# A nanobody against a Helicobacter thioesterase, swap by swap

Target, a thioesterase from an unclassified Helicobacter: MDEITNTALSERNIALDINTKLAGELTHMSTGVAHLNFTPTEDMRLDNRLVSSGFIFNSASFCALSAVNKRNSLVIGADIKFLAPIELGYTIKFKANALQDDTKKIEVQVEGFLLDIKVFYGMFYIAVFDKGIFKLKKGES

Starting nanobody: DVQLQASGGGSVQAGGSLRLSCVASQNISDFSILGWYRQVPGSQRERVALINEYFIKYAGSVEGRFTISRDNAKNSIYLQMNNLKPEDSAVYYCRAFNGKSYWGQGTQVTVSS

The site lay across a set of target strands and their adjoining loops. From the binder's CDR1, Ser32 hydrogen-bonded to target Gln109, and Ile33 rested on target Leu99, Gln109 and Met123. In CDR2, Asn52, Tyr54 and Phe55 gathered around target Tyr121, while Lys57 paired with target Asp79. Arg95 and Phe97 of CDR3 met target Leu99. The framework took part too, with Gln44 reaching the target loop at Asp102 and Arg47 forming a salt bridge with target Glu107.

Every structure and outcome here is a prediction, with no experiment behind it. Each mutant was built on, and compared with, the best design up to that point, called the template. Numbering runs sequentially along each chain and follows no antibody scheme.

## Ser32Gly/Lys57Gly

Ser32Gly/Lys57Gly was predicted to be severely detrimental to binding, and the mutant could not be placed on the target with confidence. Glycine could supply neither Ser32's hydrogen bond to target Gln109 nor Lys57's salt bridge to target Asp79 and packing on Tyr125. Losing these polar anchors was a plausible cause, as was a looser backbone, but the two swaps could not be judged separately. The starting design remained the template.

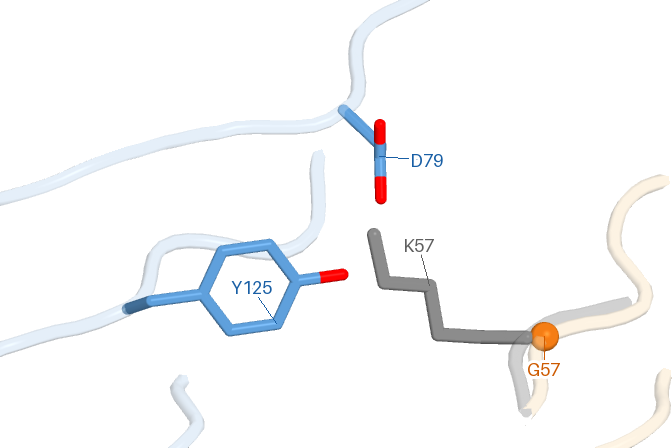
Lys57Gly near target Asp79 and Tyr125, with the mutant laid onto the earlier pose; the old side chain is gray, the new residue orange and the target residues blue. Only one of the repeated predictions is pictured each time, with dashes for its possible hydrogen bonds; the discussion ignores those that don't recur across predictions.

## Ile33Val/Ser101Leu

The modelled interaction of the Ile33Val/Ser101Leu mutant gained strength over the template. Valine, a carbon shorter than isoleucine, kept the packing on target Leu99 and Met123 but no longer reached Gln109. In CDR3, Ser101 had made no lasting contact, whereas leucine settled against target Leu99. Elsewhere, binder Tyr37 came to rest on target Glu107, and binder Arg95 formed a salt bridge with that same glutamate. Extra nonpolar cover for Leu99 may have helped, though neither swap was tested alone. Both were carried forward.

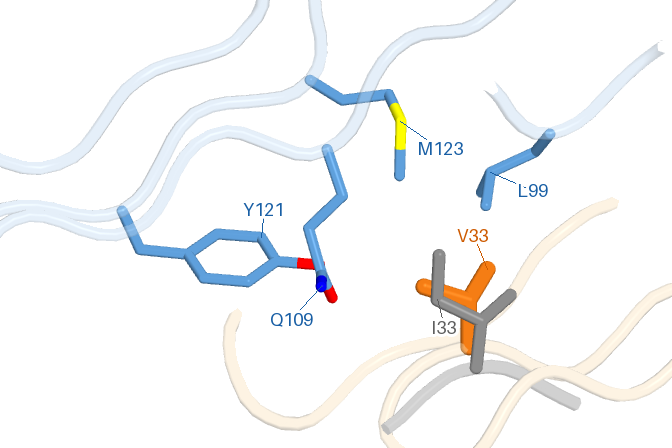
Ile33Val with target Leu99, Gln109, Tyr121 and Met123.

## Leu50Tyr/Phe97Val

Introducing Leu50Tyr/Phe97Val sharply decreased the predicted affinity. Leu50, in CDR2, had only grazed target Glu107 and Met123; tyrosine packed on Met123 and hydrogen-bonded to target Tyr125. Meanwhile, valine at 97 kept target Leu99 but lost Asn97, which the phenyl ring had covered. Other contacts shuffled, with binder Val33 leaving target Leu99 and binder Phe55 trading target Met123 for Ile80. The new hydrogen bond apparently could not make up for the altered fit, and the template stayed.

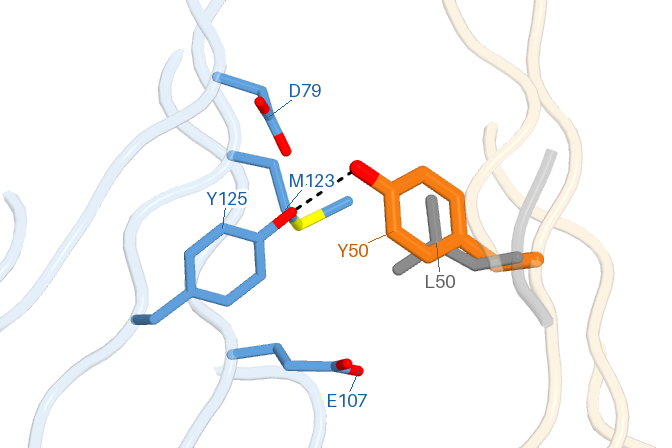
Leu50Tyr with target Asp79, Glu107, Met123 and Tyr125.

## Asn52Thr

Predicted binding improved with Asn52Thr. The asparagine had both packed on and hydrogen-bonded to target Tyr121. Threonine kept only the packing, and binder Arg47 gained a contact with target Tyr125. That hydrogen bond was therefore dispensable in the model. A compact, branched side chain may simply have sat better against the ring, with less polar surface to strip of water. Thr52 joined the template.

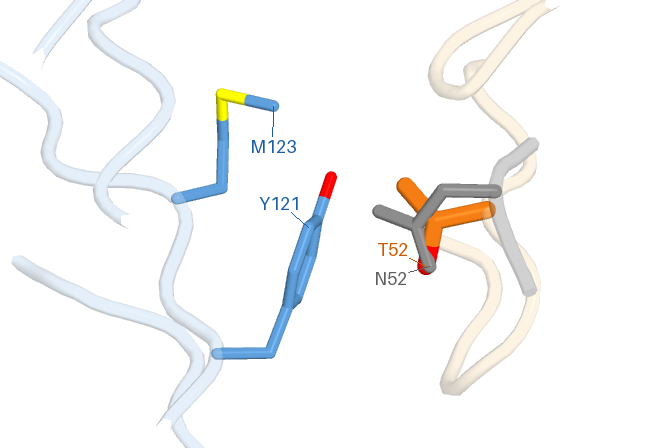
Asn52Thr with target Tyr121 and Met123.

## Ser32Thr

Ser32Thr was predicted to be roughly neutral for binding. Threonine offered a hydroxyl just as serine had, and preserved the hydrogen bond to target Gln109. Its extra methyl found no new partner, which suggested that the hydroxyl was the useful part. The template kept Ser32.

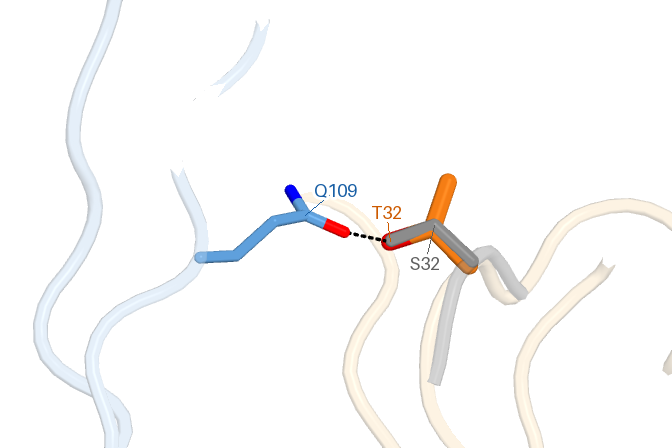
Ser32Thr with target Gln109.

## Lys57Arg

The Lys57Arg mutant kept about the same computed binding strength as the template. Arginine reproduced both the salt bridge to target Asp79 and the packing on target Tyr125. Either residue puts a positive charge at the end of a long, partly nonpolar arm, which suits an acid lying beside an aromatic ring. Lys57 was retained.

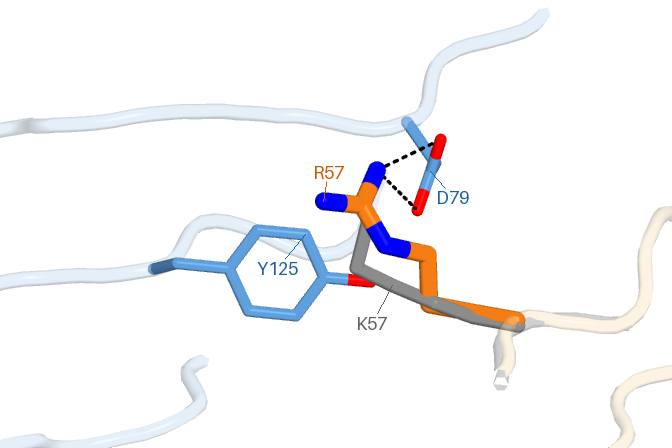
Lys57Arg with target Asp79 and Tyr125.

## Arg95Val/Leu101Ser

Introducing Arg95Val/Leu101Ser increased the predicted affinity. Arg95 had packed on target Leu99 and paired with Glu107, while valine had no persistent contact with the target. Position 101 returned to its original serine, which now hydrogen-bonded to the backbone of target Leu99 in place of leucine's packing. Binder Val33 also let go of Leu99, but the framework engaged more fully: Tyr37 packed on target Gln100, and Gln44 hydrogen-bonded to the backbone of target Asp102 and Lys104.

Removing two large side chains may have let this target loop settle against the nanobody, although the gain could not be assigned to either swap. This mutant became the template.

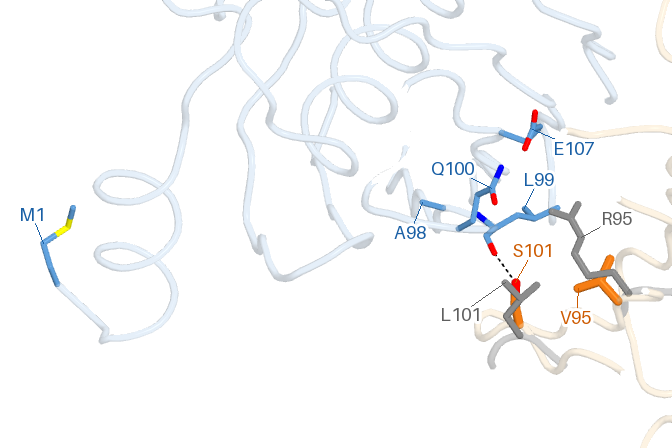
Arg95Val/Leu101Ser with target Met1, Ala98, Leu99, Gln100 and Glu107.

## Tyr54Phe/Phe97Arg

Predicted binding worsened greatly with Tyr54Phe/Phe97Arg, and no reliable complex emerged. In the template, Tyr54 lay on target Lys81, Leu83 and Tyr121, and Phe97 covered target Asn97, Leu99 and Gln109. The first swap removed only a hydroxyl, whereas the second put a flexible, charged group on an uncharged patch. That made arginine the likelier culprit, on chemical grounds alone. Neither swap was kept.

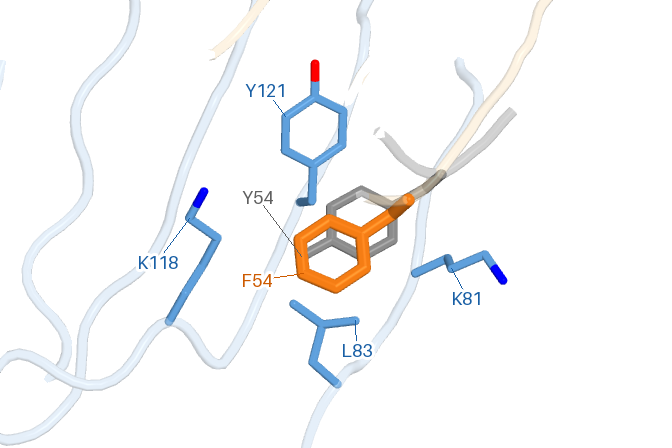
Tyr54Phe with target Lys81, Leu83, Lys118 and Tyr121.

## Phe55Tyr/Phe97Leu

Phe55Tyr/Phe97Leu was predicted to be detrimental to binding. Phe55 had packed on target Asp79, Tyr121 and Met123. Tyrosine gave up Met123, reached target Ile80 and Lys81, and hydrogen-bonded to the Ile80 backbone. Leucine at 97 held target Asn97 and Gln109 but lost Leu99.

Binder Tyr37 and Ser101 picked up packing on Leu99, yet binder Leu50 lost both Leu99 and Met123, and binder Arg47 left target Tyr125. The mutant seemed to have traded well-fitted nonpolar contacts for a less useful arrangement. The template was unchanged.

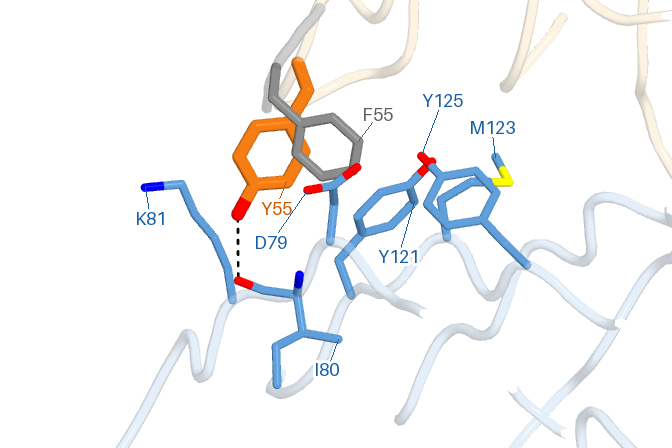
Phe55Tyr with target Asp79, Ile80, Lys81, Tyr121, Met123 and Tyr125.

## Gly99Asn/Ser101Glu

The Gly99Asn/Ser101Glu mutant lost a great deal of predicted binding strength, and its position on the target was uncertain. The binder's Gly99, in CDR3, had only brushed target Asn97, but glycine can allow backbone turns that other residues resist. Glutamate at 101 replaced the hydroxyl of a serine bonded to the target's Leu99 backbone with a larger, charged group. Either change could have disturbed the loop, and both were dropped.

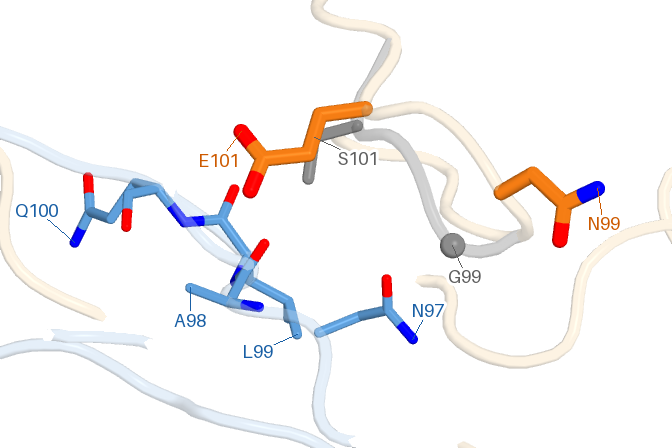
Gly99Asn/Ser101Glu laid onto the earlier pose, with target Asn97, Ala98, Leu99 and Gln100.

## Tyr54Ser/Gly99Arg

Introducing Tyr54Ser/Gly99Arg lowered the computed affinity. Serine still touched target Lys81 and Tyr121 but fell short of Leu83. Arginine at 99, like glycine, hardly met target Asn97. Binder Glu53 now packed on target Lys118 and Tyr121, but also came close to the like charge of target Glu111. The missing ring and that repulsion could both have contributed, though a cost from replacing glycine was not excluded. The template stayed.

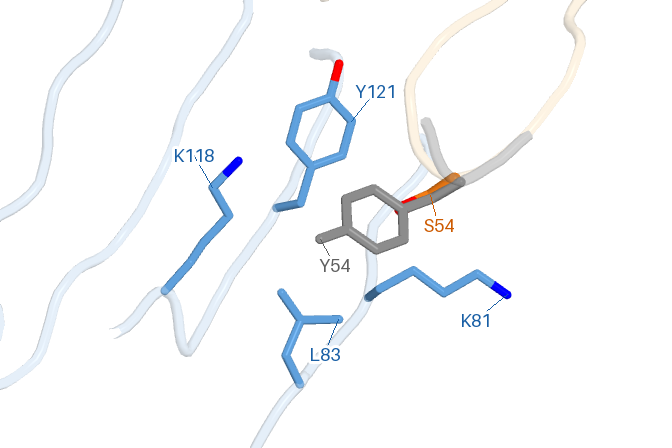
Tyr54Ser with target Lys81, Leu83, Lys118 and Tyr121.

## Tyr54Trp/Phe97Val

Modelled binding worsened markedly with Tyr54Trp/Phe97Val. Tryptophan had the same target partners as tyrosine, Lys81, Leu83 and Tyr121, so its extra bulk reached nothing new. Valine at 97 kept only target Leu99, surrendering Asn97 and Gln109. Binder Val33 and Ser101 gained some packing, but binder Glu53 lost its salt bridge to target Lys118, and binder Arg47 again left target Tyr125. Both ends of the interface thus appeared to suffer, and neither swap was adopted.

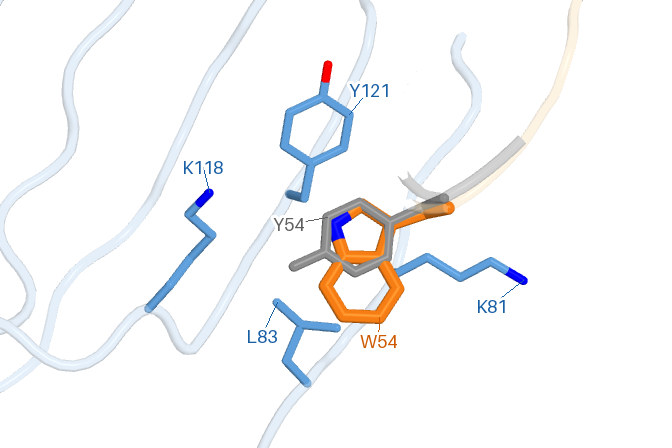
Tyr54Trp with target Lys81, Leu83, Lys118 and Tyr121.

## Phe97Val/Ser101Thr

Phe97Val/Ser101Thr was predicted to weaken binding. Valine once more reached only target Leu99. Threonine at 101 packed on that leucine and moved the hydrogen bond from its backbone to that of target Ala98. Binder Tyr37 also gained Leu99, while binder Arg47 lost target Tyr125. Crowding around Leu99 did not seem to replace a broad ring spanning target Asn97 and Gln109. The drop was smaller than when Val97 accompanied Trp54, so the partner swap mattered too. The template held.

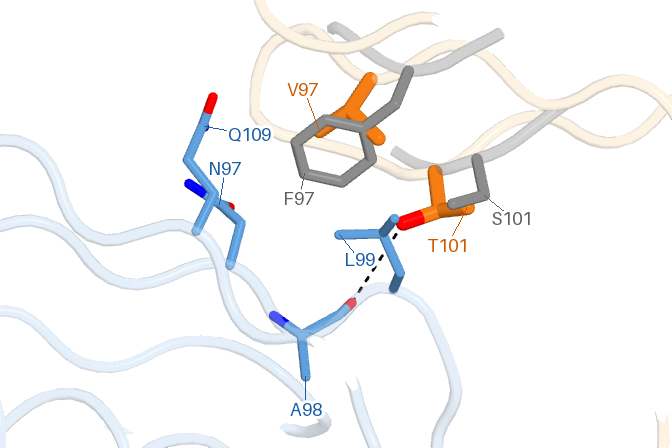
Phe97Val/Ser101Thr with target Asn97, Ala98, Leu99 and Gln109.

## Lys57Tyr/Gly99Leu

The predicted interaction of the Lys57Tyr/Gly99Leu mutant was far weaker than the template's, with no dependable binding geometry. Tyrosine might have packed on target Tyr125 as lysine had, but could not form a salt bridge with target Asp79. Leucine added bulk where binder Gly99 had scarcely touched the target. The result fitted a need for positive charge at 57, but equally a need for glycine at 99. Both swaps were discarded.

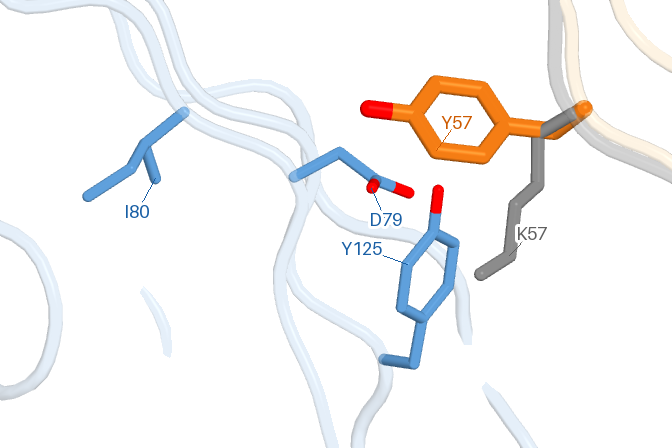
Lys57Tyr laid onto the earlier pose, with target Asp79, Ile80 and Tyr125.

## Leu50Val

Introducing Leu50Val decreased the predicted affinity. In this template, Leu50 packed on target Leu99 and Met123, and the shorter valine held neither. Binder Tyr37 also lost target Gln100, and binder Arg47 lost target Tyr125. As a lone swap, this gave clearer evidence: leucine's reach probably filled a nonpolar gap and steadied the neighbouring framework contacts. Leu50 stayed.

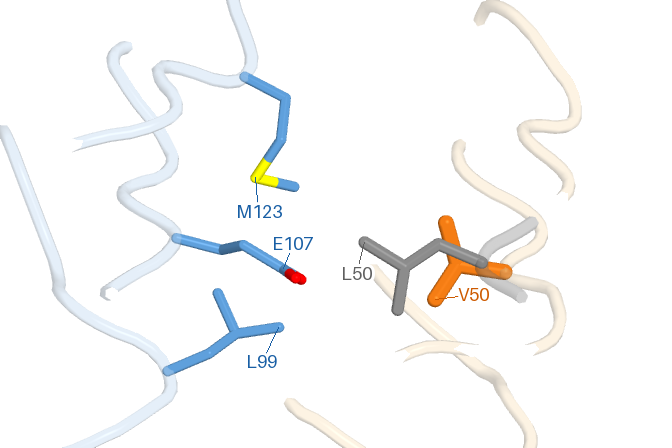
Leu50Val with target Leu99, Glu107 and Met123.

## The final design

The best design was the template produced by Arg95Val/Leu101Ser. It differed from the start by Ile33Val/Asn52Thr/Arg95Val, had a confidently modelled interface, and was predicted to bind far better.

Final nanobody: DVQLQASGGGSVQAGGSLRLSCVASQNISDFSVLGWYRQVPGSQRERVALITEYFIKYAGSVEGRFTISRDNAKNSIYLQMNNLKPEDSAVYYCVAFNGKSYWGQGTQVTVSS

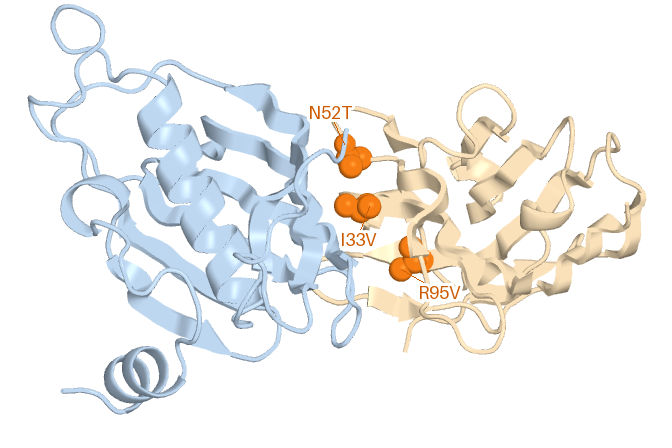
The whole final complex, with the target pale blue, the binder pale orange and the side chains that differ from the start as orange spheres.

## What this target wants from a binder

The predictions favored close, mostly nonpolar packing on target Leu99, Tyr121 and Met123. On the binder, that meant leucine at 50, a compact threonine at 52, and the aromatic rings of Tyr54, Phe55 and Phe97. Every mutant that replaced Phe97 fared worse, as did those replacing Tyr54, Phe55 or Gly99, although each carried a second swap.

Around this packing, the models favored a hydroxyl at binder position 32 for target Gln109, and lysine or arginine at 57 for target Asp79. Binder Glu53 paired with target Lys118, and the framework's Tyr37 and Arg47 held target Glu107. The target stretch from Leu99 to Lys104 offered backbone hydrogen bonds to binder Ser101 and Gln44, in a design with a small valine at 95.

The predictions argued against shortening Leu50 and, less directly, against shrinking or charging position 97, removing the charge at 57, or giving up the glycine at 99. An added hydrogen bond or salt bridge was no guarantee of stronger predicted binding; how the whole face settled onto the target appeared to matter more.